# Substitution by substitution: a minibinder for chorismate mutase

The target was a chorismate mutase from Streptomyces, an enzyme that converts chorismate to prephenate in aromatic amino acid biosynthesis.

Target sequence, possibly one domain of the protein: MTTTANTTRPHTTRANTTATTGGAATVSAAERTGARTDEAAHVITGARERIDALDDRIIGLIQERMAVSAVIQDARISSGGRRVSLTREMEVLGHYRDALGRPGTALAMTMLELCRGRI

Starting minibinder, 81 residues long: SAALIKSLRKKLNKYADIISKNPSADAELRRRVAEGQEAVRRFEALPEEEQTDDELDQVFIAYLWARALFQDFLIEEAARQ

Predicted complex (target, then binder):
Amino acid sequence: MTTTANTTRPHTTRANTTATTGGAATVSAAERTGARTDEAAHVITGARERIDALDDRIIGLIQERMAVSAVIQDARISSGGRRVSLTREMEVLGHYRDALGRPGTALAMTMLELCRGRI
Amino acid sequence: SAALIKSLRKKLNKYADIISKNPSADAELRRRVAEGQEAVRRFEALPEEEQTDDELDQVFIAYLWARALFQDFLIEEAARQ
Repeated sequence: MTTTANTTRPHTTRANTTATTGGAATVSAAERTGARTDEAAHVITGARERIDALDDRIIGLIQERMAVSAVIQDARISSGGRRVSLTREMEVLGHYRDALGRPGTALAMTMLELCRGRI
Repeated sequence: SAALIKSLRKKLNKYADIISKNPSADAELRRRVAEGQEAVRRFEALPEEEQTDDELDQVFIAYLWARALFQDFLIEEAARQ
């Protein structure tokens, strides 16, 4: 005889979240999404999944840029040059500003900080 | 590199002068220009043997912030014309 039969069921009511997902799924979806209809909640949920996938790709591209930047820095330093190239970083900042405006300038500054590494 | 630091100091001082005369310059631009000027002053105050490439790179980074925001300011001012 095992003792698990009578003590391991204290949290069937922890499926309270399933109760909110049962007949009240619309209300629960509204709280998660801020949407006031099921149709809007579905749109938002799907769009959030796409955003998450895009963010993963963006992060991966930044990490790749960090690796390429390290190769370039090593080559520059090995030749007797400087770790930071003002000319090149100004070009990158201009490119991001042209594509994304002032928020692009701020984004590029942060990205360049990541790619330079700690100084 | 003494010539380079002198050039950066002159550019940052010019930015500071221009923004001091223009109320549309926002607080972030003013802060970054001031930080650039301070970075130059700190570097120039270092003993020559401590004026390393790493210390110079810190000045470059502060300058890049100030210049980038100053360029954005100039673009925004031109758009108001």

The site on the target was mostly helical. It combined nonpolar residues (L86, M90, L93, M109 and L112) with polar and charged ones (E89, R97, R102, T105 and R116), while loops supplied R82, R83, V84 and I119. The binder faced this surface mainly with its third helix. Throughout, residues numbered 82 or higher belong to the target, and lower numbers belong to the binder.

Every structure and binding outcome described here was predicted by computer rather than measured. Each trial was built on, and compared with, the best design so far, called the current lead.

## 1. L74E

The substitution L74E ranked worse than the starting design, which remained the current lead. L74 sat on the third helix without a consistent target contact, and the glutamate variant could not be placed reliably on the target. The contacts therefore did not explain the loss.

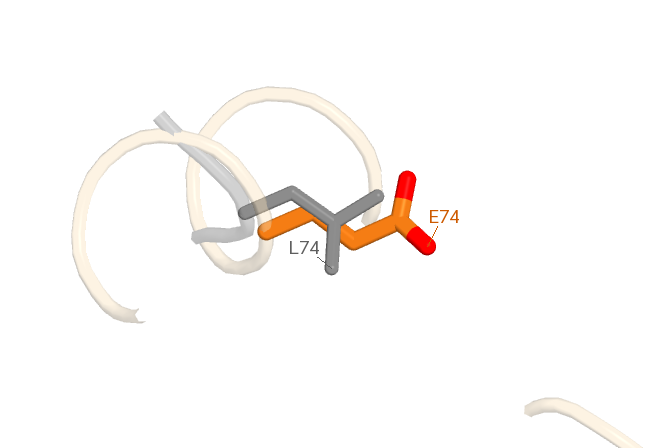
L74E is shown with the old side chain in gray and the new one in orange; target residues, blue in close-ups, are too distant to appear here. Only one of the repeated predictions is pictured each time, with dashes for its possible hydrogen bonds; a bond that most other predictions lack is treated as absent in the text.

## 2. R67Y

R67Y made binding more likely, by the model, and was carried forward. The arginine had rested against target M90, whereas the tyrosine reached both M90 and L93. Binder D57 lost its contact with target I119. A broad aromatic ring probably suited this nonpolar patch better than a flexible, charged side chain.

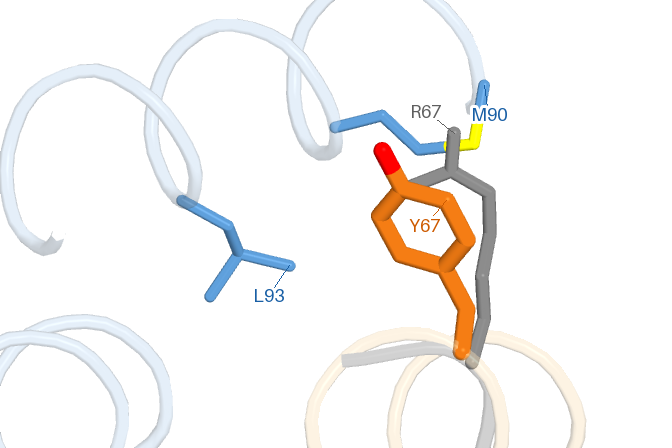
R67Y is shown beside target M90 and L93.

## 3. L64D+D72E

The pair L64D+D72E ranked far worse and was dropped. L64 had lain against target L86 and E89. D72 had formed a salt bridge with target R97, touched R102 and hydrogen-bonded to T105. The variant had no dependable binding arrangement. Putting an aspartate beside a leucine and a like-charged glutamate was plausibly costly, but the trial did not separate the two substitutions.

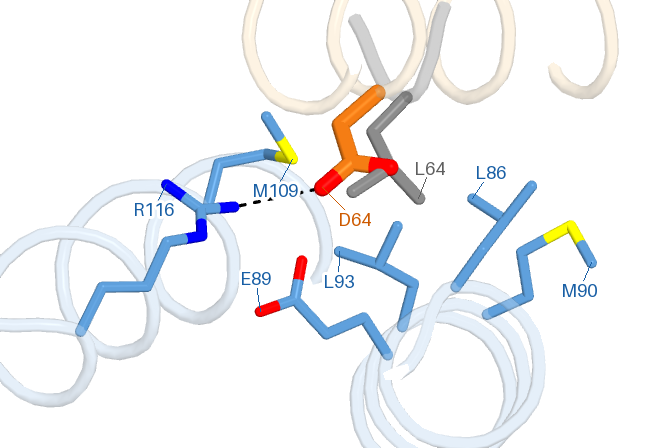
L64D is shown among target L86, E89, M90, L93, M109 and R116.

## 4. Q71E

With Q71E, the ranking stayed about the same, and the current lead was retained. Glutamine and glutamate both only grazed target R97. An acid placed near an arginine does not necessarily form a salt bridge, since the charged groups must also be positioned to meet.

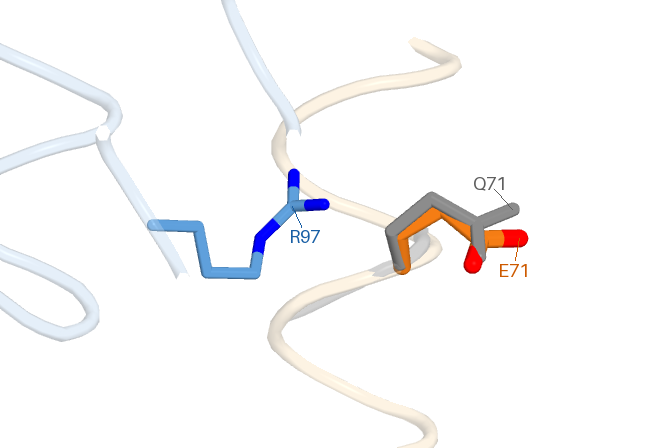
Q71E is shown near target R97.

## 5. A68L

A68L left the design far less likely to bind, by the model, and was rejected. The small alanine had fitted against target M109, and with leucine no trustworthy placement emerged. The likely explanation was crowding, with too little space between the helix and the target for a larger side chain.

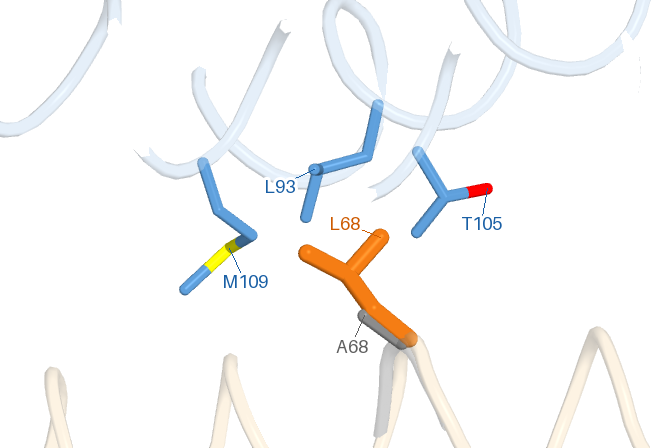
A68L is shown with target L93, T105 and M109, with the variant superimposed on the earlier design's pose.

## 6. A68G

A68G ranked better and joined R67Y in the current lead. Glycine gave up alanine's contact with target M109 and only brushed L93, R97 and T105, while binder L64 gained a contact with M109. Glycine usually destabilizes a helix, but here removing a methyl group may have let the surfaces settle together. That reading also fitted the result with leucine.

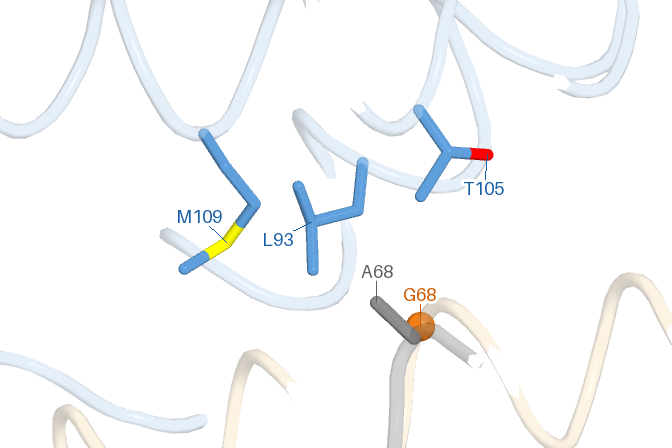
A68G is shown facing target L93, T105 and M109.

## 7. L69E

The design carrying L69E ranked far worse and was set aside. Leucine had made only marginal contact with target T105. Glutamate formed a salt bridge with target R102, while binder F60 lost its contact with V84. Binder D26 and E76 had paired with R102 in the starting design, so another acid may have added little while being costly to withdraw from water. A new salt bridge was no guarantee of improvement.

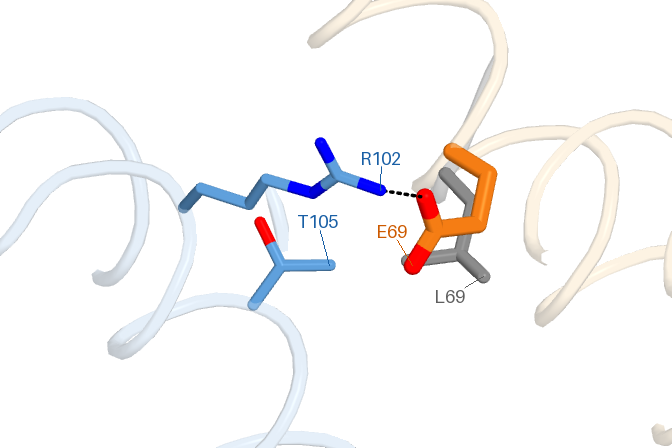
L69E is shown with target R102 and T105.

## 8. F60I+L74K

Together, F60I+L74K lowered the modelled likelihood of binding, and neither was kept. F60 had covered target R82, V84 and L86. In the variant the binder shifted, so that I60 met M90 and M109 and the previously unengaged position 74 skimmed I119. Target R97 lost its salt bridge with binder D72 and its contact with I75. The rearrangement probably mattered, although it could not be assigned to either substitution.

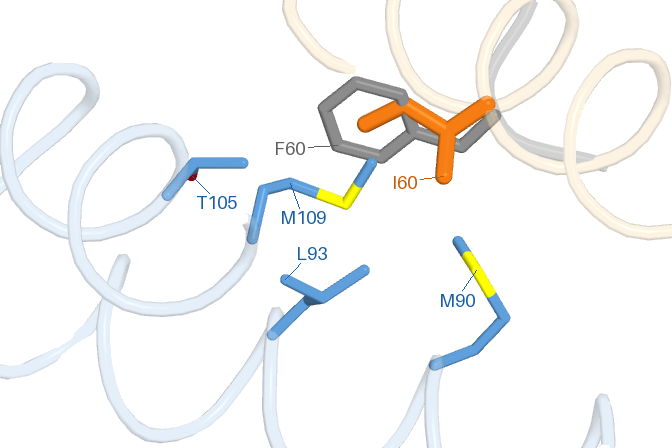
F60I is shown with target M90, L93, T105 and M109, with the old binder superimposed on the new pose.

## 9. D72N

D72N ranked about level with the current lead and was not adopted. Asparagine kept the hydrogen bond to target T105 and the contact with R102, but lost the R97 salt bridge and the packing against T105. Elsewhere, binder L8 gained a contact with target L86. The charge at position 72 thus appeared dispensable when a similarly sized side chain preserved the hydrogen bond.

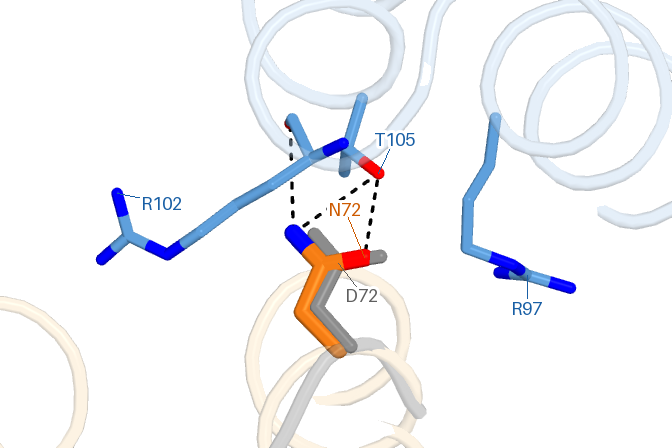
D72N is shown among target R97, R102 and T105.

## 10. F60I+Y67K

Combining F60I+Y67K gave a far worse ranking, so the current lead stood. Isoleucine retained target L86 but did not reach R82 or V84 as phenylalanine had. Lysine still touched target M90, like the tyrosine, and binder D72 lost its packing against T105. Removing both rings may have left the surface poorly covered, but their separate costs were not resolved here.

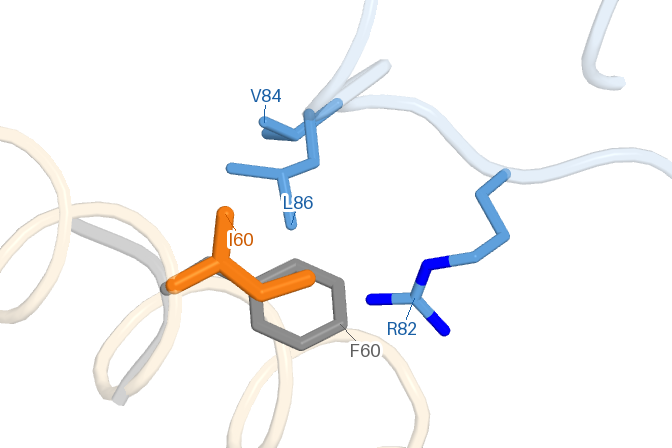
F60I is shown beside target R82, V84 and L86.

## 11. F60E+W65A

F60E+W65A was more likely to bind, by the model, and the pair entered the current lead. E60 kept the contact with target L86, gave up V84 and replaced nonpolar packing against R82 with a salt bridge. W65 had leaned on target M109, which alanine scarcely reached.

The neighbors adjusted as well. The backbone of binder G68 gained a hydrogen bond to target R97, and L69 took up contact with M109 as L64 lost it. Binder D53 lost its salt bridge and backbone hydrogen bond to R82. The gain might have come from the new charge pairing, from removing a bulky tryptophan, or from both, as neither substitution was tried alone.

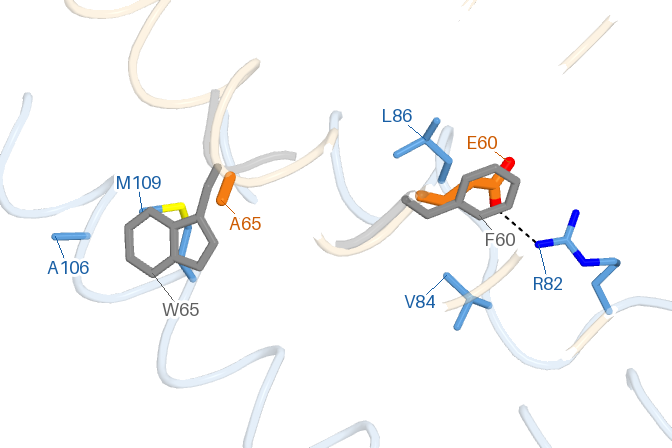
F60E+W65A is shown with target R82, V84, L86, A106 and M109.

## 12. I75A

I75A made essentially no difference to the ranking and was not carried forward. By this stage isoleucine had only a glancing contact with target R97, as did the alanine replacing it. Side-chain size seemed to matter little at this edge of the interface.

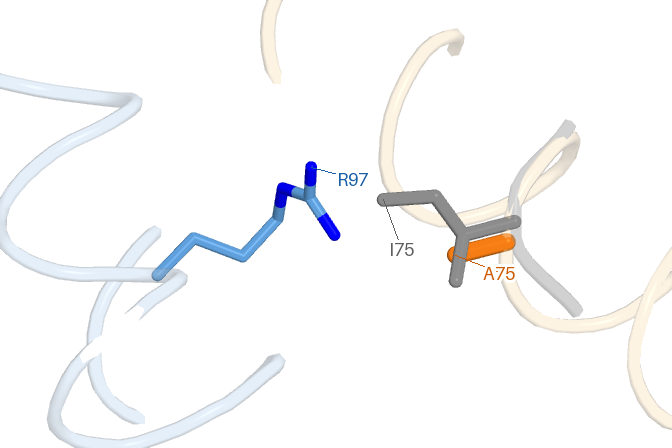
I75A is shown near target R97.

## 13. L64V+D72E

By the model, binding became far less likely with L64V+D72E, and the pair was discarded. L64 had nestled among target L86, E89, M90 and L93, whereas the shorter valine reached only E89. E72 stayed in contact with R97, R102 and T105 and kept the T105 hydrogen bond, but lacked aspartate's salt bridge. The backbone hydrogen bond from binder G68 to R97 also disappeared.

Because D72N had tolerated losing that salt bridge, the reduced packing at position 64 was a plausible cause. However, both trials that replaced L64 also included D72E, so the longer acid could have been responsible too.

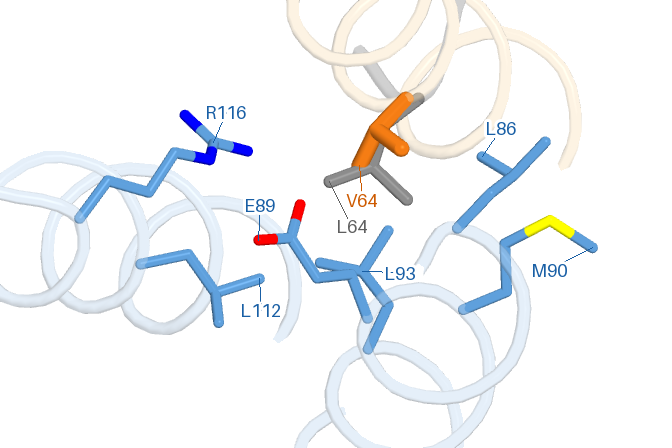
L64V is shown among target L86, E89, M90, L93, L112 and R116.

## 14. E60Y

E60Y ranked worse, and glutamate stayed. Tyrosine lay against target R82, V84 and L86, much as the original phenylalanine had, but could not make glutamate's salt bridge. Binder D53 regained its own bridge to R82, while L64 lost contact with L93. In this background, an acid at position 60 appeared more useful than broader aromatic coverage.

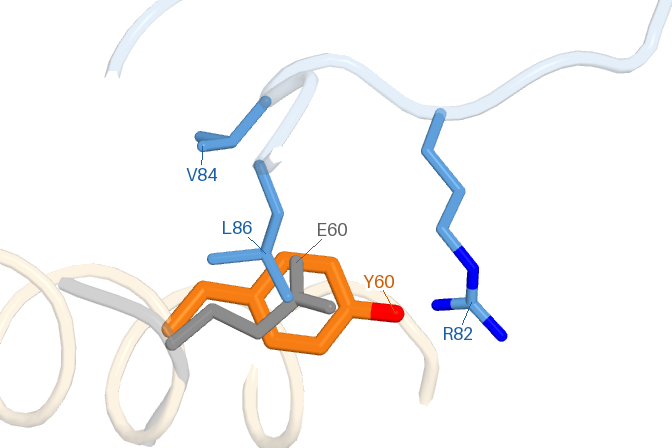
E60Y is shown with target R82, V84 and L86.

## 15. I61P+Y67L

The I61P+Y67L variant ranked far worse than the current lead and went no further. I61 had touched target V84 and R116, but proline kept only R116. Leucine maintained tyrosine's contact with M90. The binder shifted, and its D57 also lost V84. Proline lacks the backbone amide hydrogen that a helix uses for bonding and may have distorted this one, though Y67L could have contributed.

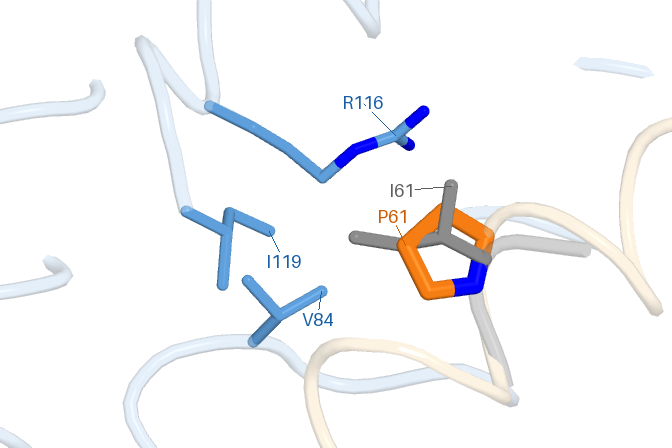
I61P is shown beside target V84, R116 and I119.

## 16. Y67K

On its own, Y67K made the design less likely to bind, by the model, so tyrosine was retained. Both side chains touched target M90. Binder Q71 gained a hydrogen bond to R97, but E60 lost its contact with L86. Tyrosine had now outranked both arginine and lysine, suggesting that a ring suited M90 better, or that positive charge was unwelcome at this arginine-rich site.

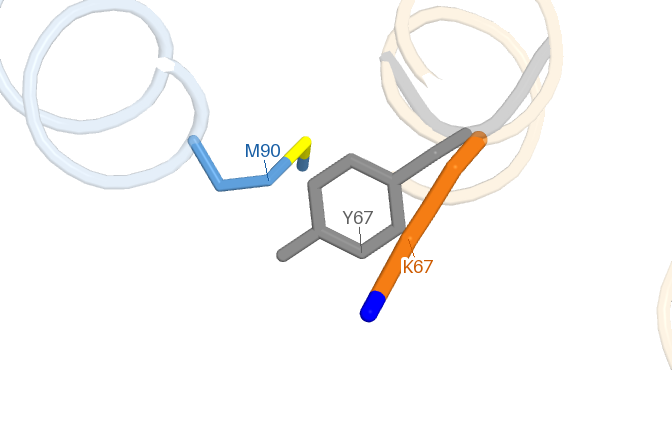
Y67K is shown against target M90.

## 17. I61L+Y63M

With I61L+Y63M, the design ranked worse, leaving the current lead unchanged. L61 kept isoleucine's contacts with target V84 and R116 and added I119. Y63 had rested on target L86, whereas methionine met M90. Binder I75 gained contact with R97, but G68 lost its backbone hydrogen bond to that residue. Losing this bond or the ring over L86 may have outweighed the added contacts, though neither substitution was isolated.

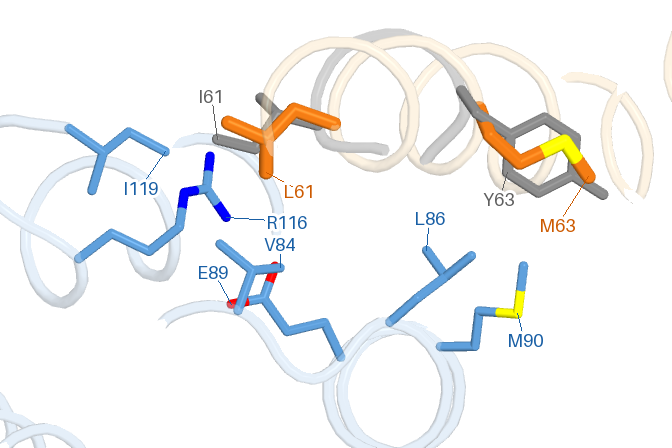
I61L+Y63M is shown with target V84, L86, E89, M90, R116 and I119.

## The resulting design and the target's preferences

The best design overall came from trial 11 and carried F60E+W65A+R67Y+A68G. It ranked far better than the start, and its interface was predicted with confidence.

Final sequence: SAALIKSLRKKLNKYADIISKNPSADAELRRRVAEGQEAVRRFEALPEEEQTDDELDQVEIAYLAAYGLFQDFLIEEAARQ

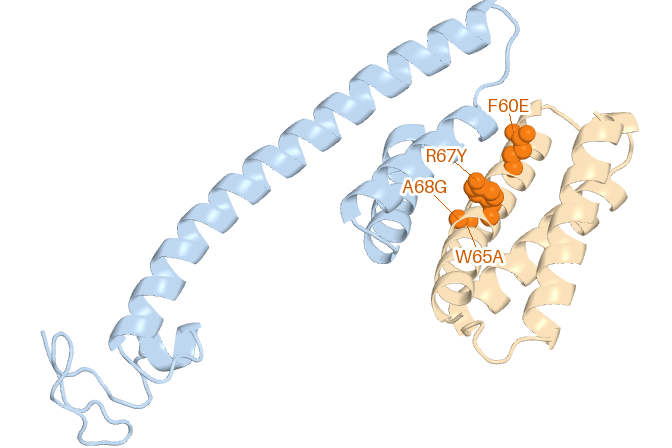
The whole final complex is shown with the target in pale blue, the binder in pale orange and the side chains that differ from the start as orange spheres.

The predictions favored a binding helix with a nonpolar middle and acidic flanks. In the middle, binder L64 sat among target L86, E89, M90 and L93, supported by I61 against V84 and R116, Y63 against L86, and L69 against M109. Position 67 did best with tyrosine against M90. Position 68 did best with glycine, whose backbone bonded to R97 in the final design. Alanine at 65 was favored, but was tested only alongside F60E.

On one flank, binder D57 and E60 paired with target R82. On the other, E76 and the loop residue D26 paired with R102, while D72 engaged R97 and T105. A short hydrogen-bonding side chain, aspartate or asparagine, sufficed at 72, and positions 71 and 75 tolerated the substitutions tried.

The predictions disfavored bulk at 68, positive charge at 67, glutamate at 69 or 74, and tyrosine in place of E60. On the less certain evidence of paired substitutions, they also argued against isoleucine at 60, shortening L64, lengthening D72, replacing I61 or Y63, and putting proline in the binding helix.